Point changes in a minibinder against an ABC transporter domain-containing protein

The binder covered several beta strands of an ABC transporter domain-containing protein, together with the loops and helix beside them. Nothing was tested at the bench, and all structures and effects on binding were computed.

Target sequence: MLQILERVGLAREHLYRYPHEFSGGQKQRIAIARALITHPKFIVLDEPTSSVDVSVRASLLDLFKELQKKMGLTYLFISHDLSMIEAISDRVAVMYLGKIVEIADPRELFDNPLHPYTQALFSAIPIPDPEIRRERIILGGEPPSPANPPSGCRFHPRCRYAREICSSQEPALTEVKPGHYVACHLY

Starting binder, 94 residues: QSPLERILRDPQLLAELAEFAYKFTRAQREFFPGAPGLALPADFESPGDVVAEFLAAVRADGPLRELNAAFLEAAERGELGEVFSPRELRLLRQ

The predicted pose of the binder on its target:
Amino acid sequence: MLQILERVGLAREHLYRYPHEFSGGQKQRIAIARALITHPKFIVLDEPTSSVDVSVRASLLDLFKELQKKMGLTYLFISHDLSMIEAISDRVAVMYLGKIVEIADPRELFDNPLHPYTQALFSAIPIPDPEIRRERIILGGEPPSPANPPSGCRFHPRCRYAREICSSQEPALTEVKPGHYVACHLY
Amino acid sequence: QSPLERILRDPQLLAELAEFAYKFTRAQREFFPGAPGLALPADFESPGDVVAEFLAAVRADGPLRELNAAFLEAAERGELGEVFSPRELRLLRQ
């Protein structure tokens, strides 16, 4: 226990606190320490920065990188924090209603989003440079029920490029260019 | 290269792994608040069936094995059929 907690930047006294008595950053470090007790090879982290102030995010990301190197870890981050994903990911997979729709390295994905959902997702990112323009895409329609996902491409009810095939046939994840995969009938 | 590295390099296997890990983690939080985090102690042995390999790694860990058993009990009560596919439910039972 104590060896793992020291690796994640927590003091011995934190072992006896309840989780709701900790800051968002301390809660995340404790969750990581609990996961590391089993000496894992593969860790799934679900929204690891959602409760963490921007001011402490960088130190948490440095911790993840340090632990990966020291312990030979593979991470799967599940996150909507696009700045974190860009900073630390080797590969990015975009998910809509439980299905992966696009896979690329971070630079390729952010520079050249191909799936209409990914394009809409990234159009909401502020671009402070007035010489760089990104069209904002506003998604229409009601959010689909997670229990009864749409047939075919799950995004088709909200897609401005929807075709008849999109409602009937699930698109395969296809390599459009080296290292860039998309599940969309446009490609 | 390790079996996990082969999975991560194959986009279909990576997608299957990510989709199932997401389902499992969501079911864990939604159905069993306060359950332990998801950390897999063993390497995957085969790239061919990532869901089976994921669940084998879950069963190798004591706390996660209890979670897997709890999922099976919920499925028997009809509470997980829409979360997991029939194939995934069969794999949970192994």
């Amino acid at each position: 226990m104590l060896q793992i907690l020291e690796r994640v930047g927590l003091a011995r006294e934190h072992l006896y606190r309840y989780p709701h008595e900790f800051s968002g950053g301390q809660k995340q470090r404790i969750a990581i320490a609990r996961a590391l007790i089993t000496h894992p090879k593969f860790i799934v982290l679900d929204e690891p920065t959602s409760s963490v102030d921007v001011s402490v995010r960088a130190s948490l990301l440095d911790l993840f990188k340090e632990l990966q190197k020291k312990m030979g870890l593979t991470y799967l981050f599940i996150s909507h924090d696009l700045s974190m994903i860009e900073a630390i990911s080797d590969r990015v997979a975009v998910m809509y209603l439980g299905k992966i729709v696009e896979i690329a390295d971070p630079r390729e994905l952010f520079d050249n989003p191909l799936h209409p959902y990914t394009q809409a997702l990234f159009s909401a990112i502020p671009i402070p440079d007035p010489e760089i323009r990104r069209e904002r895409i506003i998604l229409g329609g009601e959010p689909p029920s997670p229990a009864n996902p749409p047939s075919g491409c799950r995004f088709h009810p909200r897609c401005r490029y929807a075709r008849e095939i999109c409602s009937s046939q699930e698109p395969a994840l296809t390599e459009v260019k080296p290292g860039h995969y998309v599940a969309c009938h446009l490609y | 290269q390790s079996p996990l590295e082969r999975i991560l390099r194959d986009p279909q296997l990576l997608a299957e792994l990510a989709e199932f890990a997401y389902k499992f983690t969501r079911a864990q939080r939604e159905f069993f608040p306060g359950a332990p985090g998801l950390a897999l102690p063993a390497d995957f042995e085969s790239p061919g069936d990532v869901v089976a390999e994921f669940l084998a790694a879950v069963r190798a860990d004591g706390p996660l094995r209890e979670l897997n058993a709890a999922f099976l009990e919920a499925a028997e009560r009809g509470e997980l059929g829409e979360v997991f596919s029939p194939r995934e439910l069969r794999l949970l039972r192994q």

In the starting model, the binder's second helix lay across target I78, M95, K99, I100 and I103. Binder residues 38 to 40 ran alongside the target strand carrying F42 and V44, joined to it by backbone hydrogen bonds. Each mutant was made from, and compared with, the best design so far, called the reference.

1. A15->W. Binder A15, in the second helix, rested against target I100. For this mutant, the predicted strength of binding shrank sharply, and the change was dropped. The model could not place the binder with any confidence. The likely reason was crowding, since a large indole ring would need far more room against the target than the methyl group of alanine.

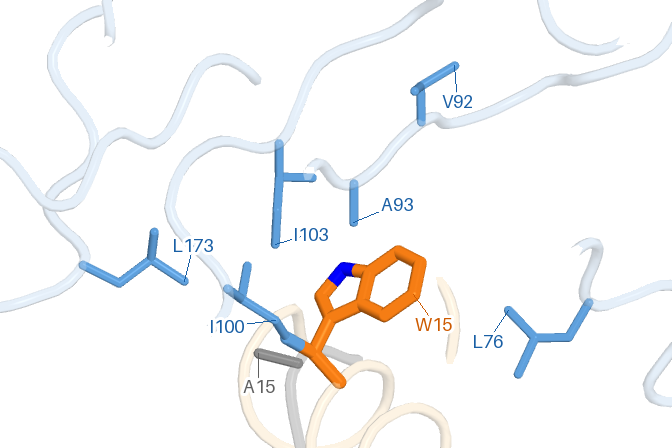
A15->W near target L76, I100, I103 and L173, with the old side chain in gray, the new one in orange and target residues in blue. Dashes in these pictures mark polar contacts in a single prediction; the text counts only contacts that most of the models share.

2. F54->Y. Binder F54, in the third helix, only grazed target F42. Modelled engagement of the target waned, and the starting design remained the reference. The tyrosine made no lasting contact with the target, and the binder settled in a different pose. The added hydroxyl may have disfavored the original arrangement, though so faint a contact explained little.

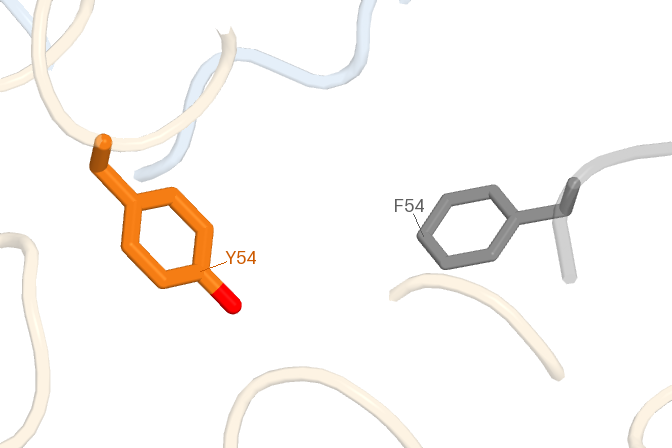
F54->Y, with the old binder laid onto the new pose and no target residue near enough to draw.

3. L38->M. Binder L38, in a loop, lay against target V44 and shared a backbone hydrogen bond with it. The mutant was predicted to be a poorer binder than the reference and was set aside. Methionine kept both contacts, but binder E19 lost its salt bridge to target K99, and binder R29 no longer packed against target D46. The cost seemed to arise at a distance, perhaps because the more flexible side chain seated the second helix differently.

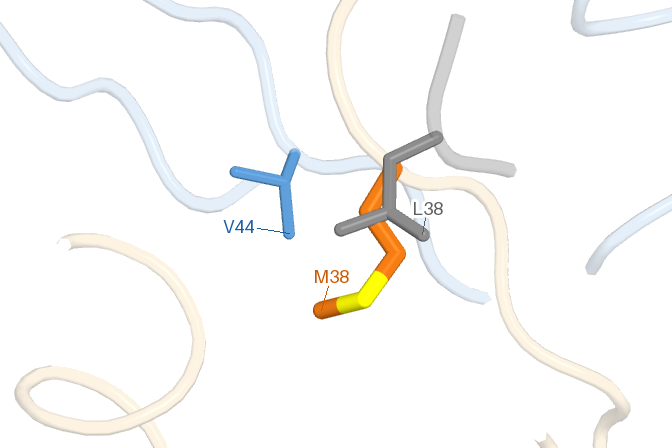
L38->M beside target V44.

4. A42->V. Binder A42, in the loop just after the short strand, brushed target K41. The change was predicted to enhance affinity, and this mutant became the reference. Valine packed against target F42 and formed a backbone hydrogen bond with it. The pose shifted, and the strand pairing slid by two residues: binder L38 now bonded to target D46 instead of V44, and binder L40 to target V44. Binder P41 replaced binder A39 against target A35. Beta-branched valine favors an extended backbone, so it probably lengthened the pairing while offering a hydrophobic surface to the aromatic ring.

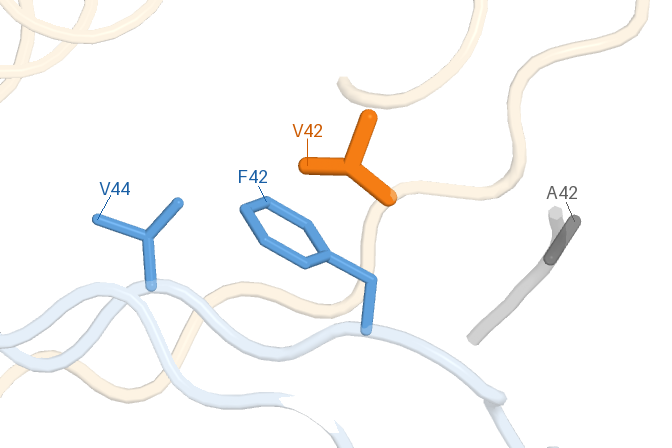
A42->V with target F42 and V44, the old binder laid onto the new pose.

5. V42->P. Binder V42 held target F42 through both its backbone and its side chain. Following this change, the binder was expected to bind less tightly, so valine stayed. Proline made only glancing contact with target H39, P40 and K41. The pose shifted and the pairing slipped back, with binder L38 again bonded to target V44 and binder L40 to target F42. Proline has no amide hydrogen to donate and fits poorly into strands, which supported the idea that position 42 served to extend the pairing.

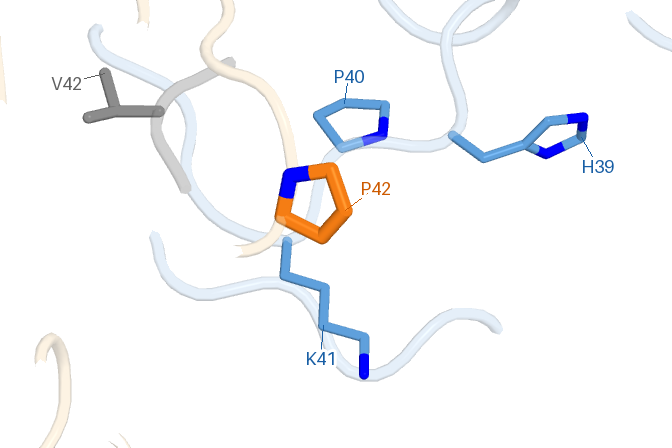
V42->P with target H39, P40 and K41, the old binder laid onto the new pose.

6. Y22->F. Binder Y22, in the second helix, leaned on target I78 and M95. Computed affinity stood about level with that of the reference, which was retained. Phenylalanine reached the same two residues. The ring apparently did the work on this hydrophobic patch, with little help from the hydroxyl.

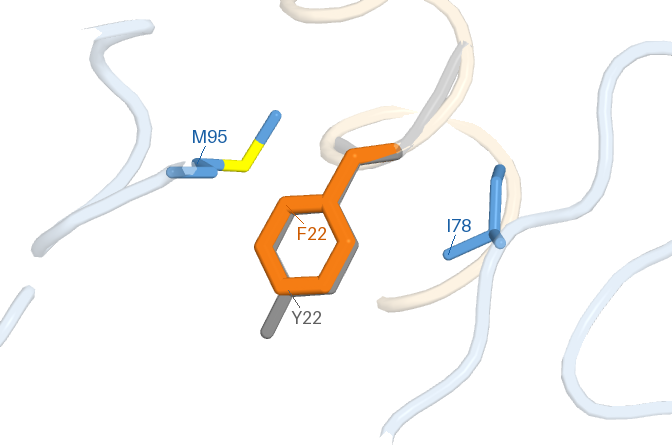
Y22->F beside target I78 and M95.

7. E19->R. Binder E19, in the second helix, packed against target K99 and I100, formed a salt bridge with K99 and hydrogen-bonded to the backbone of I100. The predicted strength of binding shrank, and glutamate was kept. Arginine only skimmed target M95 and G98, and binder A18 lost contact with target I100. A positive side chain could not pair with the lysine, and it evidently failed to replace the backbone hydrogen bond as well.

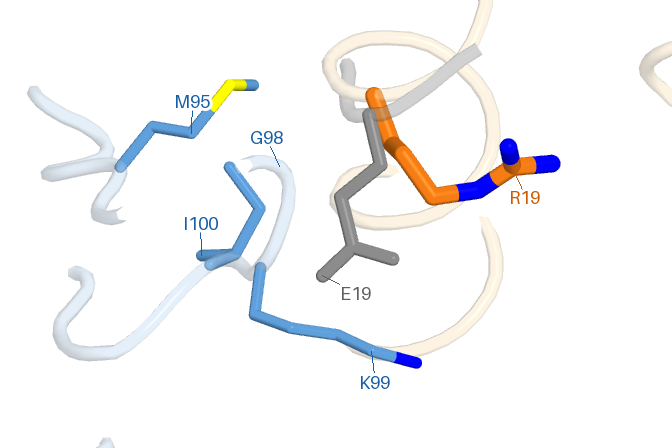
E19->R among target M95, G98, K99 and I100.

8. F54->Y. In the reference that now carried V42, binder F54 lightly touched target V44. Modelled engagement of the target persisted essentially unchanged, and the change was not adopted. Tyrosine made the same light contact. The substitution that had been costly in the starting design was tolerated here, suggesting that its effect depended on the surrounding pose.

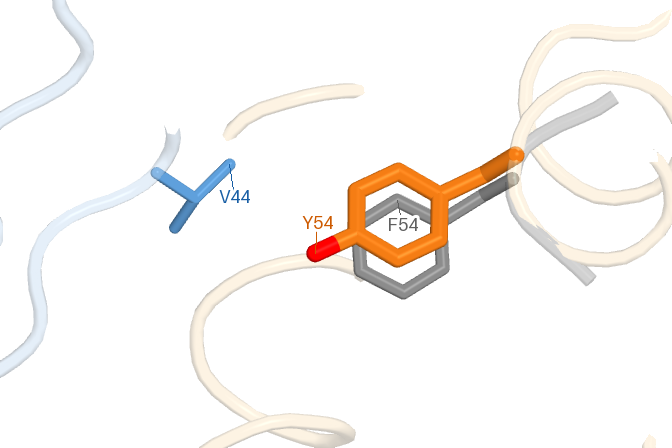
F54->Y beside target V44.

9. P11->G. Binder P11, early in the second helix, sat against target Y181. The mutant was predicted to be roughly on par with the reference and was not carried forward. The glycine backbone hydrogen-bonded to target Y181, while the bond from binder L38 to target D46 and the packing of binder P41 on target A35 disappeared. The new hydrogen bond may have offset these losses, or the lost contacts may have mattered little.

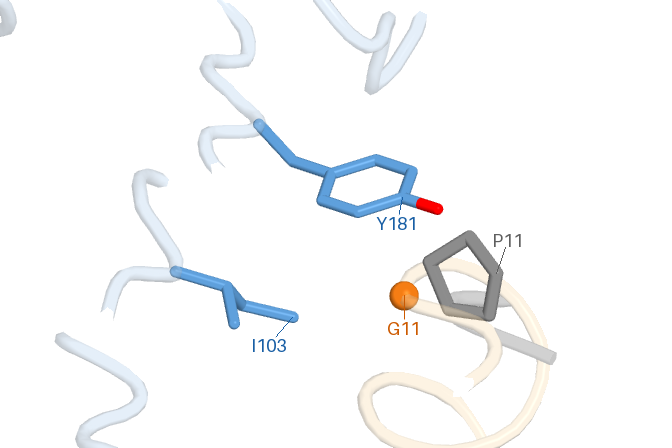
P11->G near target I103 and Y181.

10. E19->H. Binder E19 gripped target K99 and I100 through its salt bridge, hydrogen bond and packing. The change was predicted to lower affinity and was discarded. Histidine instead packed against target G98 and bonded to its backbone. Binder A18 came off target I100, and binder L38 lost its bond to target D46. A largely neutral ring with a different hydrogen bond seemed an inadequate substitute for the carboxylate.

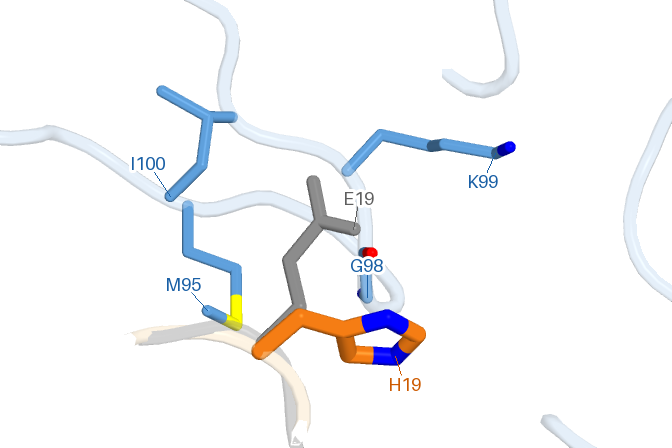
E19->H among target M95, G98, K99 and I100.

11. E19->Y. Binder E19 again began with its charged and backbone contacts to target K99 and I100. Following this change, the binder was expected to hold the target less tightly, and the reference stood. Tyrosine lay on target M95 and G98 in a shifted pose. Binder P11 reached target L173, but binder A18 left target I100 and binder Y22 left target M95. All three replacements at position 19 had given up the K99 and I100 contacts, the likeliest common cause of their weaker predicted binding.

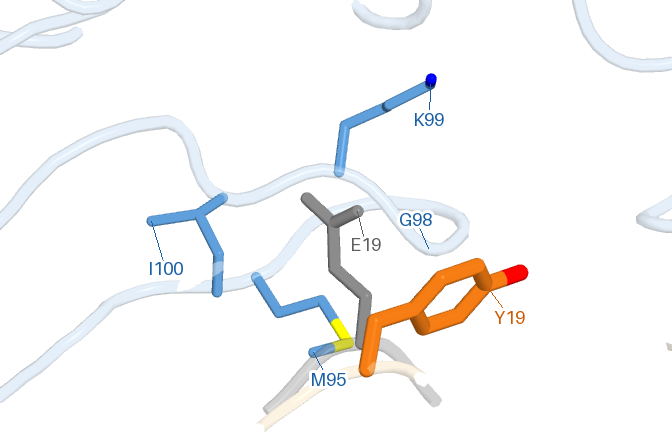
E19->Y among target M95, G98, K99 and I100.

12. R26->E. Binder R26, in the second helix, formed a salt bridge with target D46. Predicted affinity remained about level with that of the reference, and arginine was left in place. The pose shifted, and glutamate found no stable partner on the target. This salt bridge appeared dispensable, so not every charge pair was as valuable as the one made by binder E19.

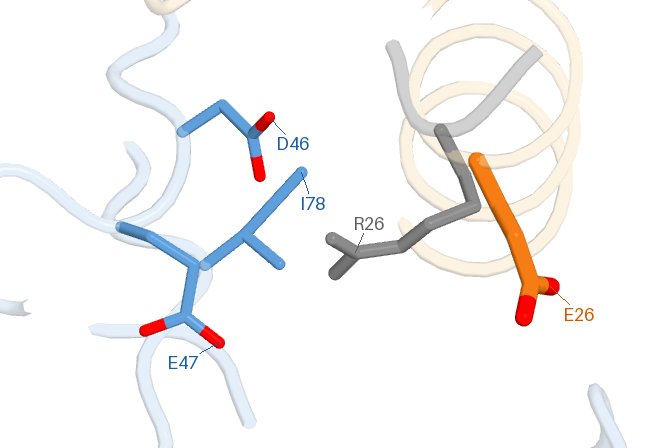
R26->E near target D46, E47 and I78, the old and new side chains shown together.

13. V50->P. Binder V50, in the third helix, had no persistent contact with the target. The predicted strength of binding grew, and this mutant became the reference. Proline also stayed clear of the target, but binder F54, a turn further along, now packed against target V44. Meanwhile, binder A18, A21 and Y22 lost their packing on target I100, V44 and I78, respectively. Proline may have reshaped or stiffened this part of the binder and so positioned F54, although the contacts alone did not account for the gain.

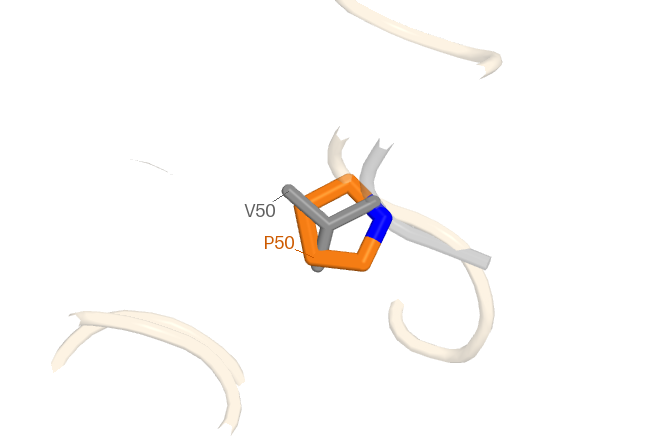
V50->P, with no target residue near enough to draw.

14. F44->L. Binder F44, in the loop after the strand, packed against target F42. Modelled engagement of the target waned, so phenylalanine was retained. Leucine still reached target F42, and new contacts appeared from binder L8 to target T74 and from binder E45 to target K41. They did not compensate, possibly because leucine covered the target's ring less well than another aromatic ring had.

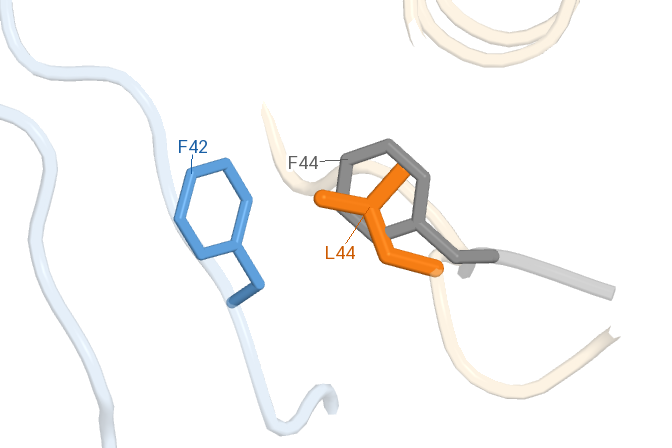
F44->L beside target F42.

15. L4->F. Binder L4, in the first helix, nestled against target K41 and F42. The mutant was predicted to be a poorer binder than the reference, and leucine stayed. Phenylalanine kept the contact with target F42 but exchanged target K41 for T74. The larger, rigid ring may have fitted this spot less well, though the modest change in contacts left the reason uncertain.

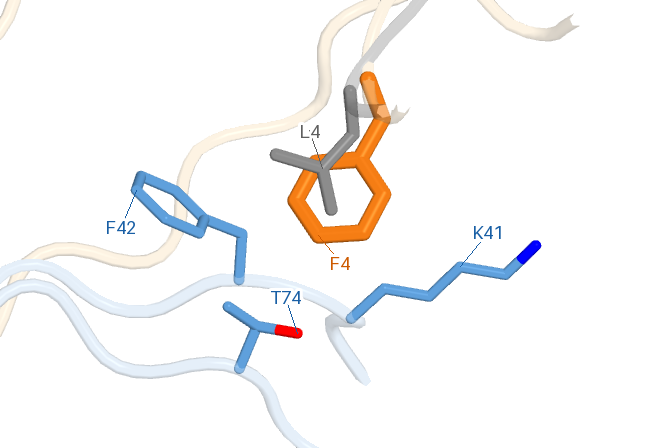
L4->F near target K41, F42 and T74.

The best design overall was the mutant from paragraph 13, carrying A42->V + V50->P. It was predicted to bind far better than the starting design, and its interface was modelled with confidence.

Final binder: QSPLERILRDPQLLAELAEFAYKFTRAQREFFPGAPGLALPVDFESPGDPVAEFLAAVRADGPLRELNAAFLEAAERGELGEVFSPRELRLLRQ

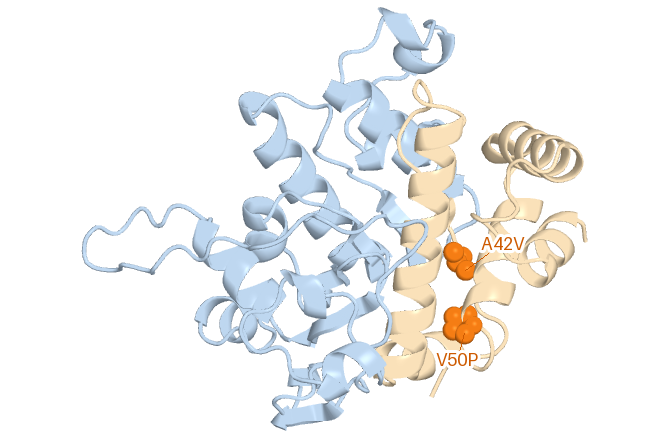
The whole final complex, with the target in pale blue, the binder in pale orange and the side chains that differ from the start as orange spheres.

For this target, the predictions favored a binder that paired its backbone with the strand carrying target F42, V44 and D46, through binder positions 42, 40 and 38. Position 42 did best with strand-forming valine and poorly with proline. Hydrophobic side chains surrounded target F42, with leucine preferred to phenylalanine at binder position 4 and phenylalanine preferred to leucine at 44. Leucine also did better than methionine at 38. Away from the target, proline at binder position 50 was favored, perhaps because it brought binder F54 onto target V44.

On the second helix, the predictions favored small alanine at 15 against target I100, glutamate at 19 to engage target K99 and the I100 backbone, and either tyrosine or phenylalanine at 22 against target M95. Binder positions 11 and 26 tolerated the one change tried at each. The main things to avoid were tryptophan-sized bulk at 15, loss of the carboxylate at 19, and a residue at 42 that could not continue the strand.